The starting design was a 91-residue helical minibinder set against an Lrp/AsnC family transcriptional regulator from Enterobacteriaceae.

Target sequence: MLDEKDKVLLRLIQDDCSISMRALGEKIGLTQTPCRERLISLTEKGYILGQVVLLNRMKLGLAMTGFVMIKMFEHAPDREDAMTAAFASMTEVIRLCRTAGEYDYILQVVAADTEDLSAVLTRLKSQAGTLCSFTTTMALEEIKNTTRLPLNFEESTPA

Starting binder: GISFEELFEKFDKLYKEFKKSENEEQKQAAKELMKQFFALQEEYDRELHEIMEKSGGNGDKARELAKELQEEYAKKMKKVLDAIEEVMKEQ

In silico complex, binder last:
Amino acid sequence: MLDEKDKVLLRLIQDDCSISMRALGEKIGLTQTPCRERLISLTEKGYILGQVVLLNRMKLGLAMTGFVMIKMFEHAPDREDAMTAAFASMTEVIRLCRTAGEYDYILQVVAADTEDLSAVLTRLKSQAGTLCSFTTTMALEEIKNTTRLPLNFEESTPA
Amino acid sequence: GISFEELFEKFDKLYKEFKKSENEEQKQAAKELMKQFFALQEEYDRELHEIMEKSGGNGDKARELAKELQEEYAKKMKKVLDAIEEVMKEQ
Repeated sequence: MLDEKDKVLLRLIQDDCSISMRALGEKIGLTQTPCRERLISLTEKGYILGQVVLLNRMKLGLAMTGFVMIKMFEHAPDREDAMTAAFASMTEVIRLCRTAGEYDYILQVVAADTEDLSAVLTRLKSQAGTLCSFTTTMALEEIKNTTRLPLNFEESTPA
Repeated sequence: GISFEELFEKFDKLYKEFKKSENEEQKQAAKELMKQFFALQEEYDRELHEIMEKSGGNGDKARELAKELQEEYAKKMKKVLDAIEEVMKEQ
């Protein structure tokens, strides 16, 4: 279970993963060693998945992103497992979710331009079964794109 | 007839050749045909969705209509794909 110091650490590291152990410790009342041990423990318990840098896809030539909604009209679990494994292995697919409601899957894909995006869609279709429909919507503007989580562990106890 | 899976796999190979090509005239002609191929895919998806939506889902009648639609679009897609292949064979 997360204690109060763990909760503060998670909020802080999410905002700045380059913060020093000294600065983290000062904010929660620990010296560097016990602070580091807590972060190691949180990582081992799976609360912290890792650290990555955020890249500017526009400057790196990946100007297009699109959202692909898939409706399966026939469900075959083994085929769908193979399909989702193939989708997950494609580097152009940066998000893949099985969803409830009208669609069965929603994907986010990235590409250099509209032709590359269309080619990615064709490759997705080659992995899908014959009785499914694809609906694709291109993002005109990414107004917000964040990895931040709303970590509001009982905000009624600030002190 | 040829399946959608076979058509889409063949297209993927031709698209890879298209990206490698340095022949500007060949690339421009292939690009226009590829746009037609993409348009056919979008038309098929839209019509399939309509068939399945009007039938209330996965009925026998809807499946028959979807199969007929798939056969119709496979023929159209094959013609365009053959044209792409022809253009990509030229020097």

All structures and binding outcomes here are computer predictions, not measurements.

The binder's first two helices lay along the target helix spanning Glu115 to Ser126, covering it with aromatic side chains flanked by salt bridges. Helix 2 continued to the target's Ser133 and Phe73, while helix 3 reached its Glu74. Each trial mutated the running best, and only improvements were carried forward.

## Trial 1: Phe38Leu

The binder's Phe38, in helix 2, rested on target Ser118 and Ala119. With leucine there, the model found binding far less likely and could not place the binder reliably. The smaller side chain may have covered this patch poorly.

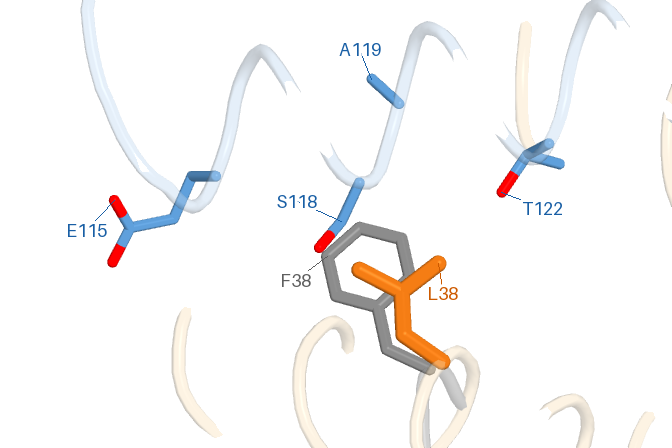
Phe38Leu overlaid on the earlier pose, with the old side chain gray, the new one orange, and target Glu115, Ser118, Ala119 and Thr122 blue. Each close-up shows one of several predicted models, with close polar atoms joined by dashes; a bond that most other predictions lack is treated as absent in the text.

## Trial 2: Phe8Leu, Phe38Tyr, Leu48Asp

Phe8, in helix 1, lay against target Thr122, Lys125 and Ser126, Phe38 against Ser118 and Ala119, and Leu48 against Ser133. The variant was far less likely to bind, by the model. No clear pose emerged; lost hydrophobic packing is plausible, but no single mutation can be blamed.

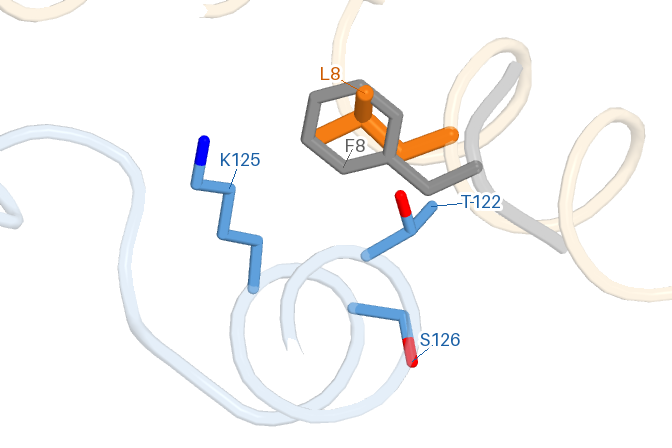
Phe8Leu overlaid on the earlier pose, beside target Thr122, Lys125 and Ser126.

## Trial 3: Met52Arg

Met52, in helix 2, touched the target's Phe73. Arginine sharply lowered the predicted likelihood of binding and left the placement uncertain. A charged group may suit that aromatic patch poorly.

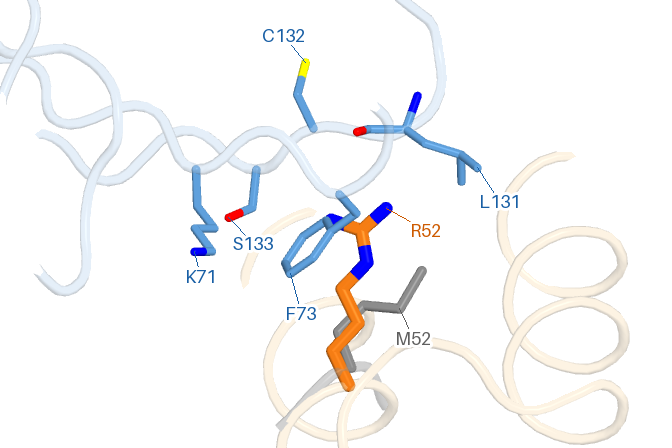
Met52Arg overlaid on the earlier pose, near target Lys71, Phe73 and Leu131.

## Trial 4: Lys19Ala

Lys19, in helix 1, formed a salt bridge with target Asp116. The model rated the alanine variant far less likely to bind and gave no dependable pose. The charge pair probably helped anchor this end of the interface.

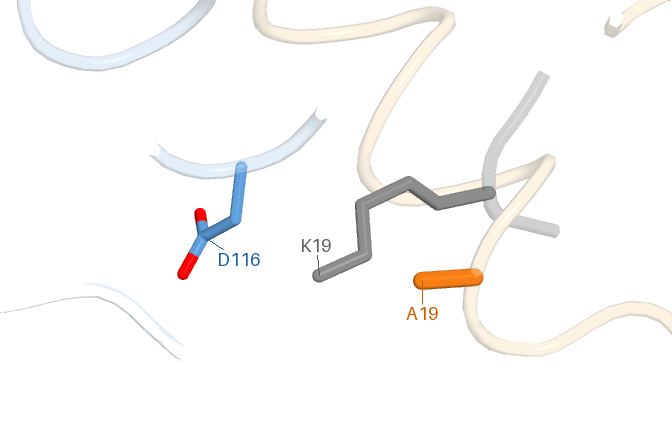
Lys19Ala beside target Asp116.

## Trial 5: Phe8Gln, Phe11Glu, Asp12Asn

Phe8 covered target Thr122, Lys125 and Ser126, Phe11 shared Thr122, and Asp12 met Arg123. Binding became far less likely in the model, with no settled arrangement. Exchanging two rings for polar groups may have removed essential packing, though Asp12's charge was lost too.

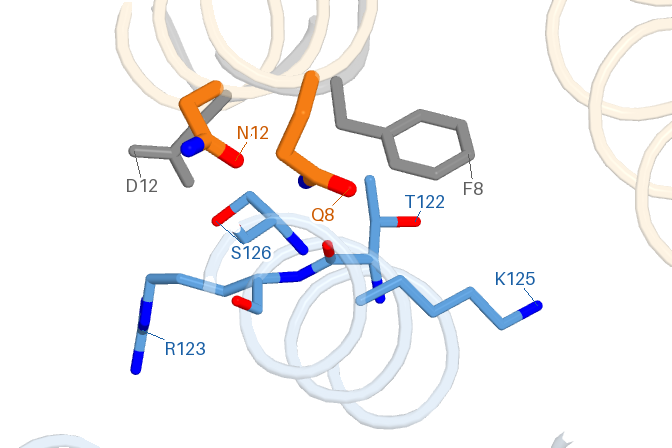
Phe8Gln and Asp12Asn overlaid on the earlier pose, with target Thr122, Arg123, Lys125 and Ser126.

## Trial 6: Lys13Ala

Lys13, in helix 1, had no consistent contact with the target. Alanine made the design far less likely to bind, by the model, and its pose became uncertain. The contacts do not explain this. The starting prediction may have been fragile, a reason to read the earlier losses cautiously.

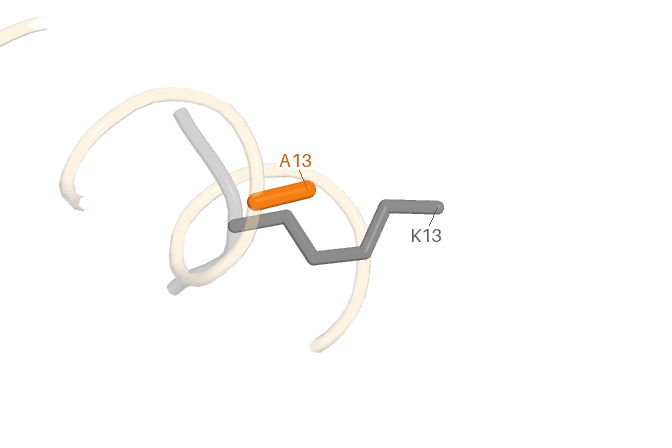
Lys13Ala overlaid on the earlier pose, with no target residue near enough to draw.

## Trial 7: Phe4Leu, Leu48Ile, His49Arg

Phe4 had no regular partner, Leu48 touched target Ser133, and His49 grazed target Glu102 and Ser133. This combination was more likely to bind, by the model, and became the running best.

Arg49 hydrogen-bonded to the backbone of target Phe134, Ile48 brushed Cys132, and Leu4 stayed free. Elsewhere, binder Glu5 paired with target Arg79 and Met52 reached Lys71, although Lys16 approached the like-charged Arg123. Arginine's long reach to the strand may have helped, but was not tested alone.

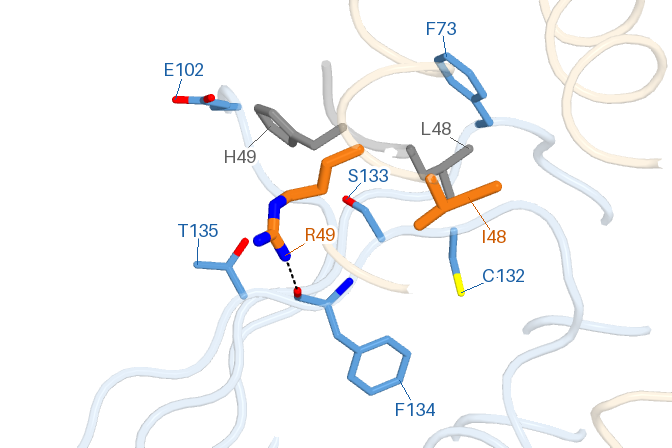
His49Arg and Leu48Ile with target Phe73, Glu102 and Cys132 through Thr135.

## Trial 8: Lys31Arg, Lys35Ala, Ile48Leu, Arg63Asn

Lys31 paired with target Glu115, which Lys35 grazed. Ile48 brushed target Cys132, while Arg63 paired with Glu74 and touched Leu131. The predicted chance of binding fell steeply, and no reliable pose remained. Losing the Glu74 salt bridge is one possible cause.

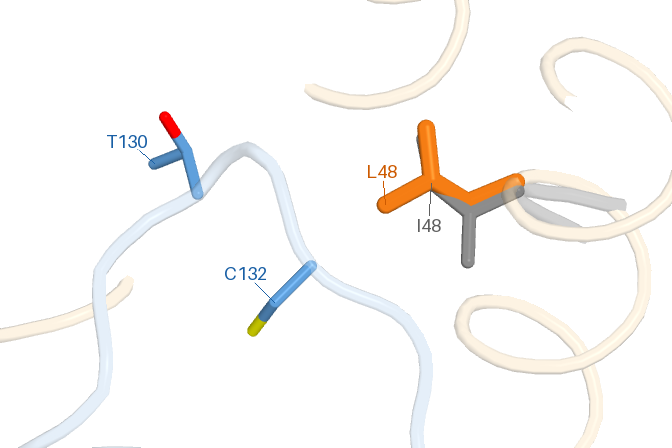
Ile48Leu overlaid on the earlier pose, near target Thr130 and Cys132.

## Trial 9: Lys31Arg

Lys31, the helix 2 partner of target Glu115, was now mutated alone. By the model, binding was about as likely as before, so lysine stayed. Arginine preserved both packing and salt bridge, suggesting that either positive residue serves and that trial 8's loss involved its other mutations.

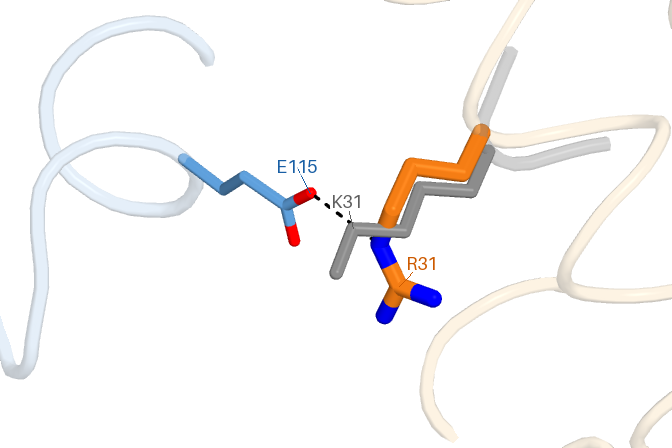
Lys31Arg beside target Glu115.

## Trial 10: Phe8Tyr

Phe8 lay across target Thr122, Lys125 and Ser126. The model judged the tyrosine variant more likely to bind, and it became the running best. Tyr8 kept the same partners, while binder Glu5 lost its salt bridge to target Arg79. A hydroxyl-bearing ring may suit this polar surface, though no new hydrogen bond accounted for the gain.

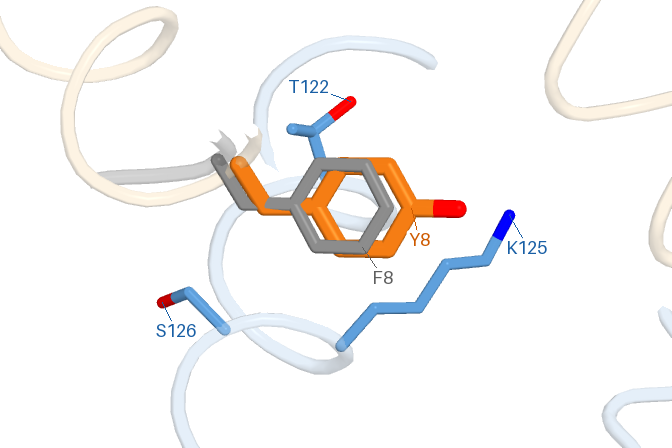
Phe8Tyr against target Thr122, Lys125 and Ser126.

## Trial 11: Glu5Asn, Tyr8Trp, Phe11Asn, Arg49Lys

Glu5 touched target Gly129, Tyr8 and Phe11 shared Thr122, and Arg49 engaged Phe134 and Thr135. The variant was less likely to bind, by the model.

Trp8 retained tyrosine's partners and Asn11 hydrogen-bonded to target Thr122, but Asn5 and Lys49 made only glancing contacts. Losing the bond to the target's Phe134 backbone, along with binder Lys31's salt bridge, may have outweighed the gains.

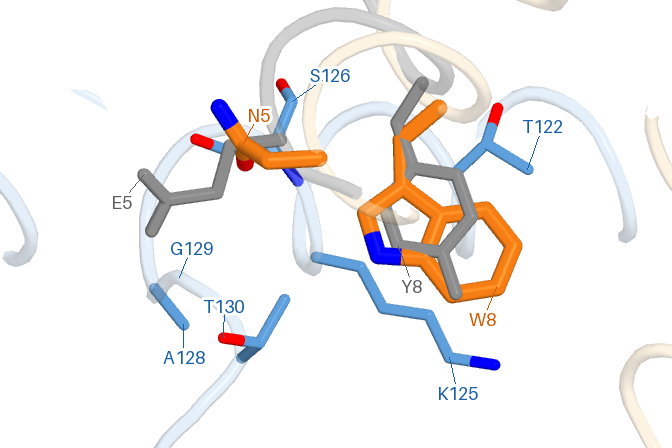
Tyr8Trp and Glu5Asn with target Thr122, Lys125, Ser126 and Ala128 through Thr130.

## Trial 12: Tyr8Phe, Gln41His, Arg63Lys

Tyr8 covered target Thr122 and Lys125, Gln41 hydrogen-bonded to both, and Arg63 leaned on target Phe73 and Glu74. Modelled binding became far less likely, with no trustworthy pose. Reversing trial 10 probably contributed, and histidine may not reproduce glutamine's bonding geometry.

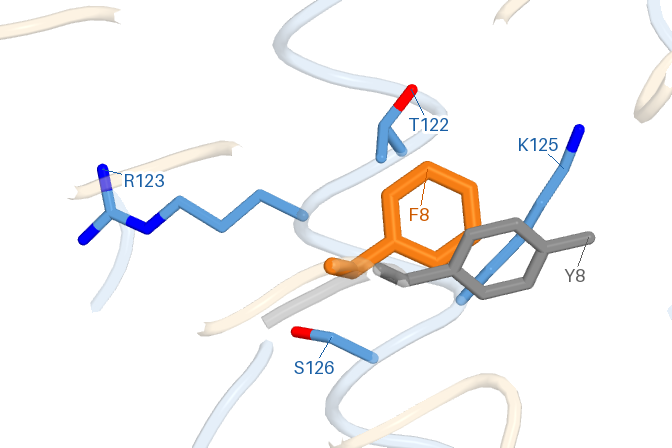
Tyr8Phe overlaid on the earlier pose, with target Thr122, Arg123, Lys125 and Ser126.

## Trial 13: Phe11Leu, Asp45Lys, Met52Ala

Phe11 touched target Thr122, Asp45 paired with Lys125, and Met52 rested on the target's Lys71 and Phe73. The model considered binding far less likely and could not settle on a placement. The charge reversal probably repelled Lys125, while the two smaller side chains may have sacrificed packing.

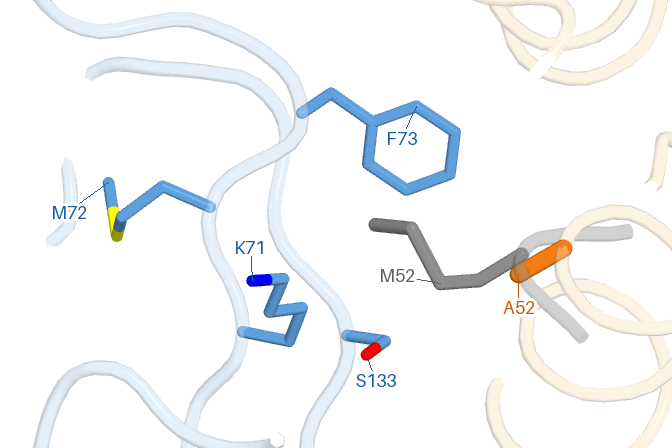
Met52Ala overlaid on the earlier pose, near target Lys71, Met72, Phe73 and Ser133.

## Trial 14: Ala62Phe

Ala62, in helix 3, only skimmed target Phe73. With phenylalanine, the design was far less likely to bind, by the model. The ring did reach target Phe73 and Leu131, and binder Gln70 bonded to Thr130, but Gln41 lost its hydrogen bond to Lys125. The bulk may have shifted the binder, though these contacts hardly explain so large a drop.

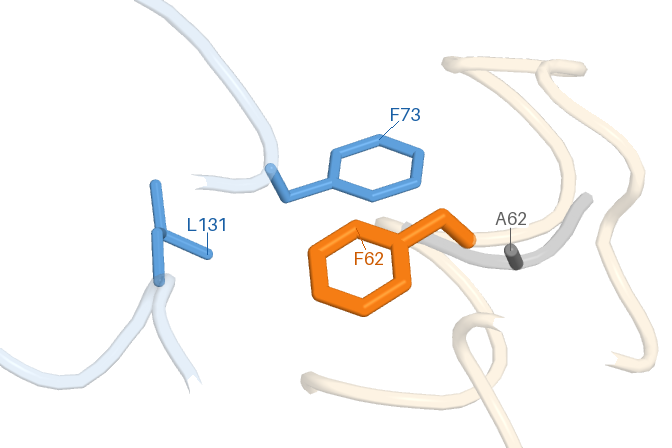
Ala62Phe beside target Phe73 and Leu131.

## Trial 15: Tyr15Trp, Ile51Tyr, Met52Leu, Ala62Lys

Tyr15 hydrogen-bonded to target Asp116 and covered Ala119; the other three residues bordered target Phe73. The predicted likelihood of binding was essentially unchanged, and the running best stood.

Trp15 spread over target Glu115, Asp116 and Ala119 without the hydrogen bond, and Leu52 met Phe73 and Leu131. Tyr51 and Lys62 made no lasting contact. Added packing perhaps offset lost polar interactions, including those of binder Lys31 and Gln41.

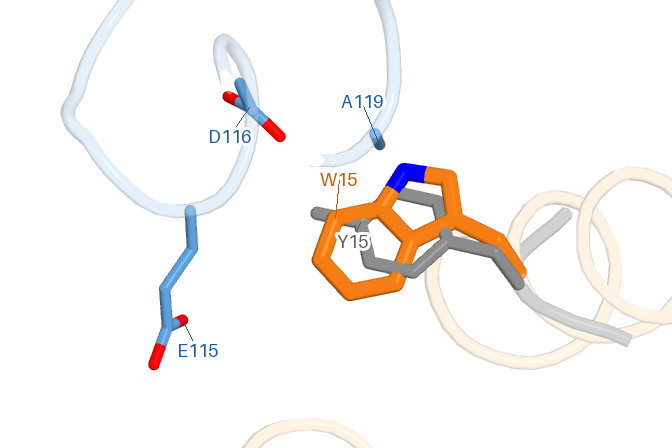
Tyr15Trp against target Glu115, Asp116 and Ala119.

## Trial 16: Ile2Met, Lys16Pro, Met52Tyr, Ala62Phe

Ile2 had no stable partner, and Lys16 sat near target Arg123. Met52 touched target Lys71 and Phe73, and Ala62 skimmed the latter. Together the mutations made binding more likely, by the model, and all were carried forward.

Tyr52 and Phe62 both pressed on target Phe73, Phe62 also met Leu131, and binder Tyr44 bonded to Thr130's backbone, although Arg49 lost its bond to Phe134. Met2 and Pro16 made no persistent contact. Since Ala62Phe alone had done badly, context apparently mattered: Tyr52 may have accommodated the ring, or removing Lys16 may have relieved repulsion.

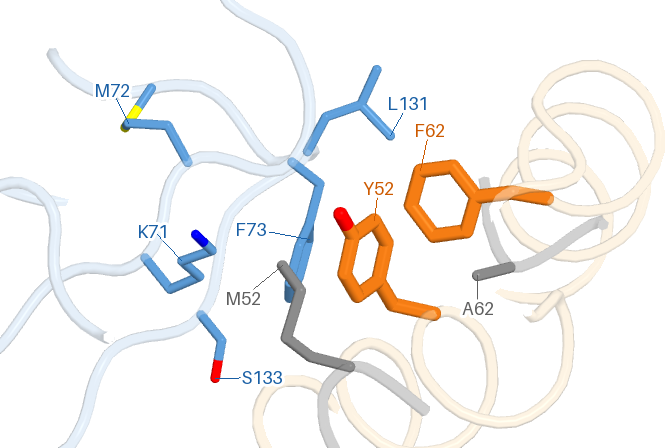
Met52Tyr and Ala62Phe with target Lys71, Phe73, Leu131 and Ser133.

## Trial 17: Glu5Gln, Asp12Ala, Lys20Ala, Gly59Lys

Glu5 hydrogen-bonded to target Thr130 and Asp12 paired with Arg123, while Lys20 and Gly59 lacked regular partners. The model found binding about equally likely, so the mutations were not kept. Gln5 bonded instead to target Ser126's backbone, Ala12 grazed Arg123, and Ala20 and Lys59 remained free. The salt bridge was perhaps dispensable, or offset by binder Phe38 regaining target Ala119.

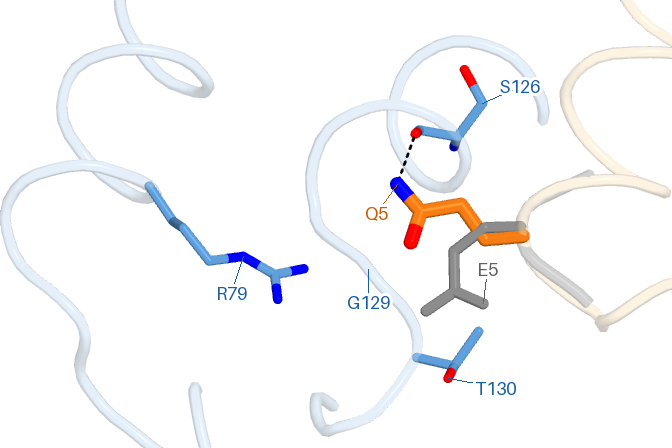
Glu5Gln with target Arg79, Ser126, Gly129 and Thr130.

## What the target wants

The overall best came from trial 16 and was far more likely to bind than the start, by the model. It carried Ile2Met, Phe4Leu, Phe8Tyr, Lys16Pro, Leu48Ile, His49Arg, Met52Tyr and Ala62Phe.

Final binder: GMSLEELYEKFDKLYPEFKKSENEEQKQAAKELMKQFFALQEEYDREIREIYEKSGGNGDKFRELAKELQEEYAKKMKKVLDAIEEVMKEQ

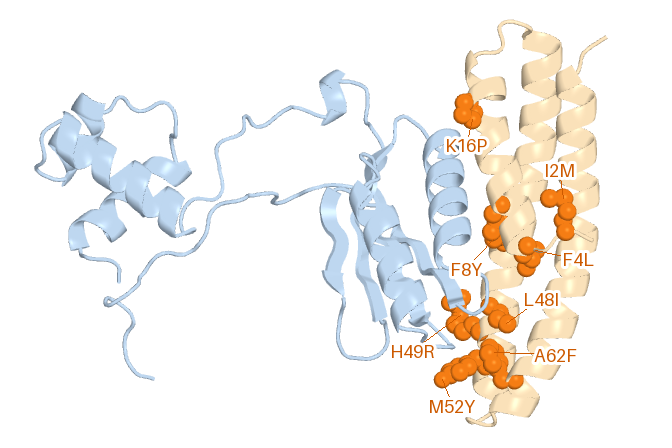
The final complex, with the target pale blue, the binder pale orange and side chains that differ from the start as orange spheres.

Along the target helix, the predictions favor aromatic residues at binder positions 8, 11, 15 and 38, with tyrosine preferred over phenylalanine at 8. Around them, they favor Gln41's hydrogen bonding and complementary charges: positive at 19, 31 and 63 for target Asp116, Glu115 and Glu74, and negative at 45 for Lys125.

At the target's strand and loops, the favored design placed Arg49 against Ser133 and Thr135, Tyr44 against Thr130, and Ile48, Tyr52 and Phe62 around Phe73. These contacts developed through combined mutations, so their separate contributions remain uncertain.

The predictions argue against shrinking binder Phe38, removing Lys19, placing arginine at 52 or adding phenylalanine at 62 alone. Even a residue outside the interface, such as Lys13, cannot be assumed free to change.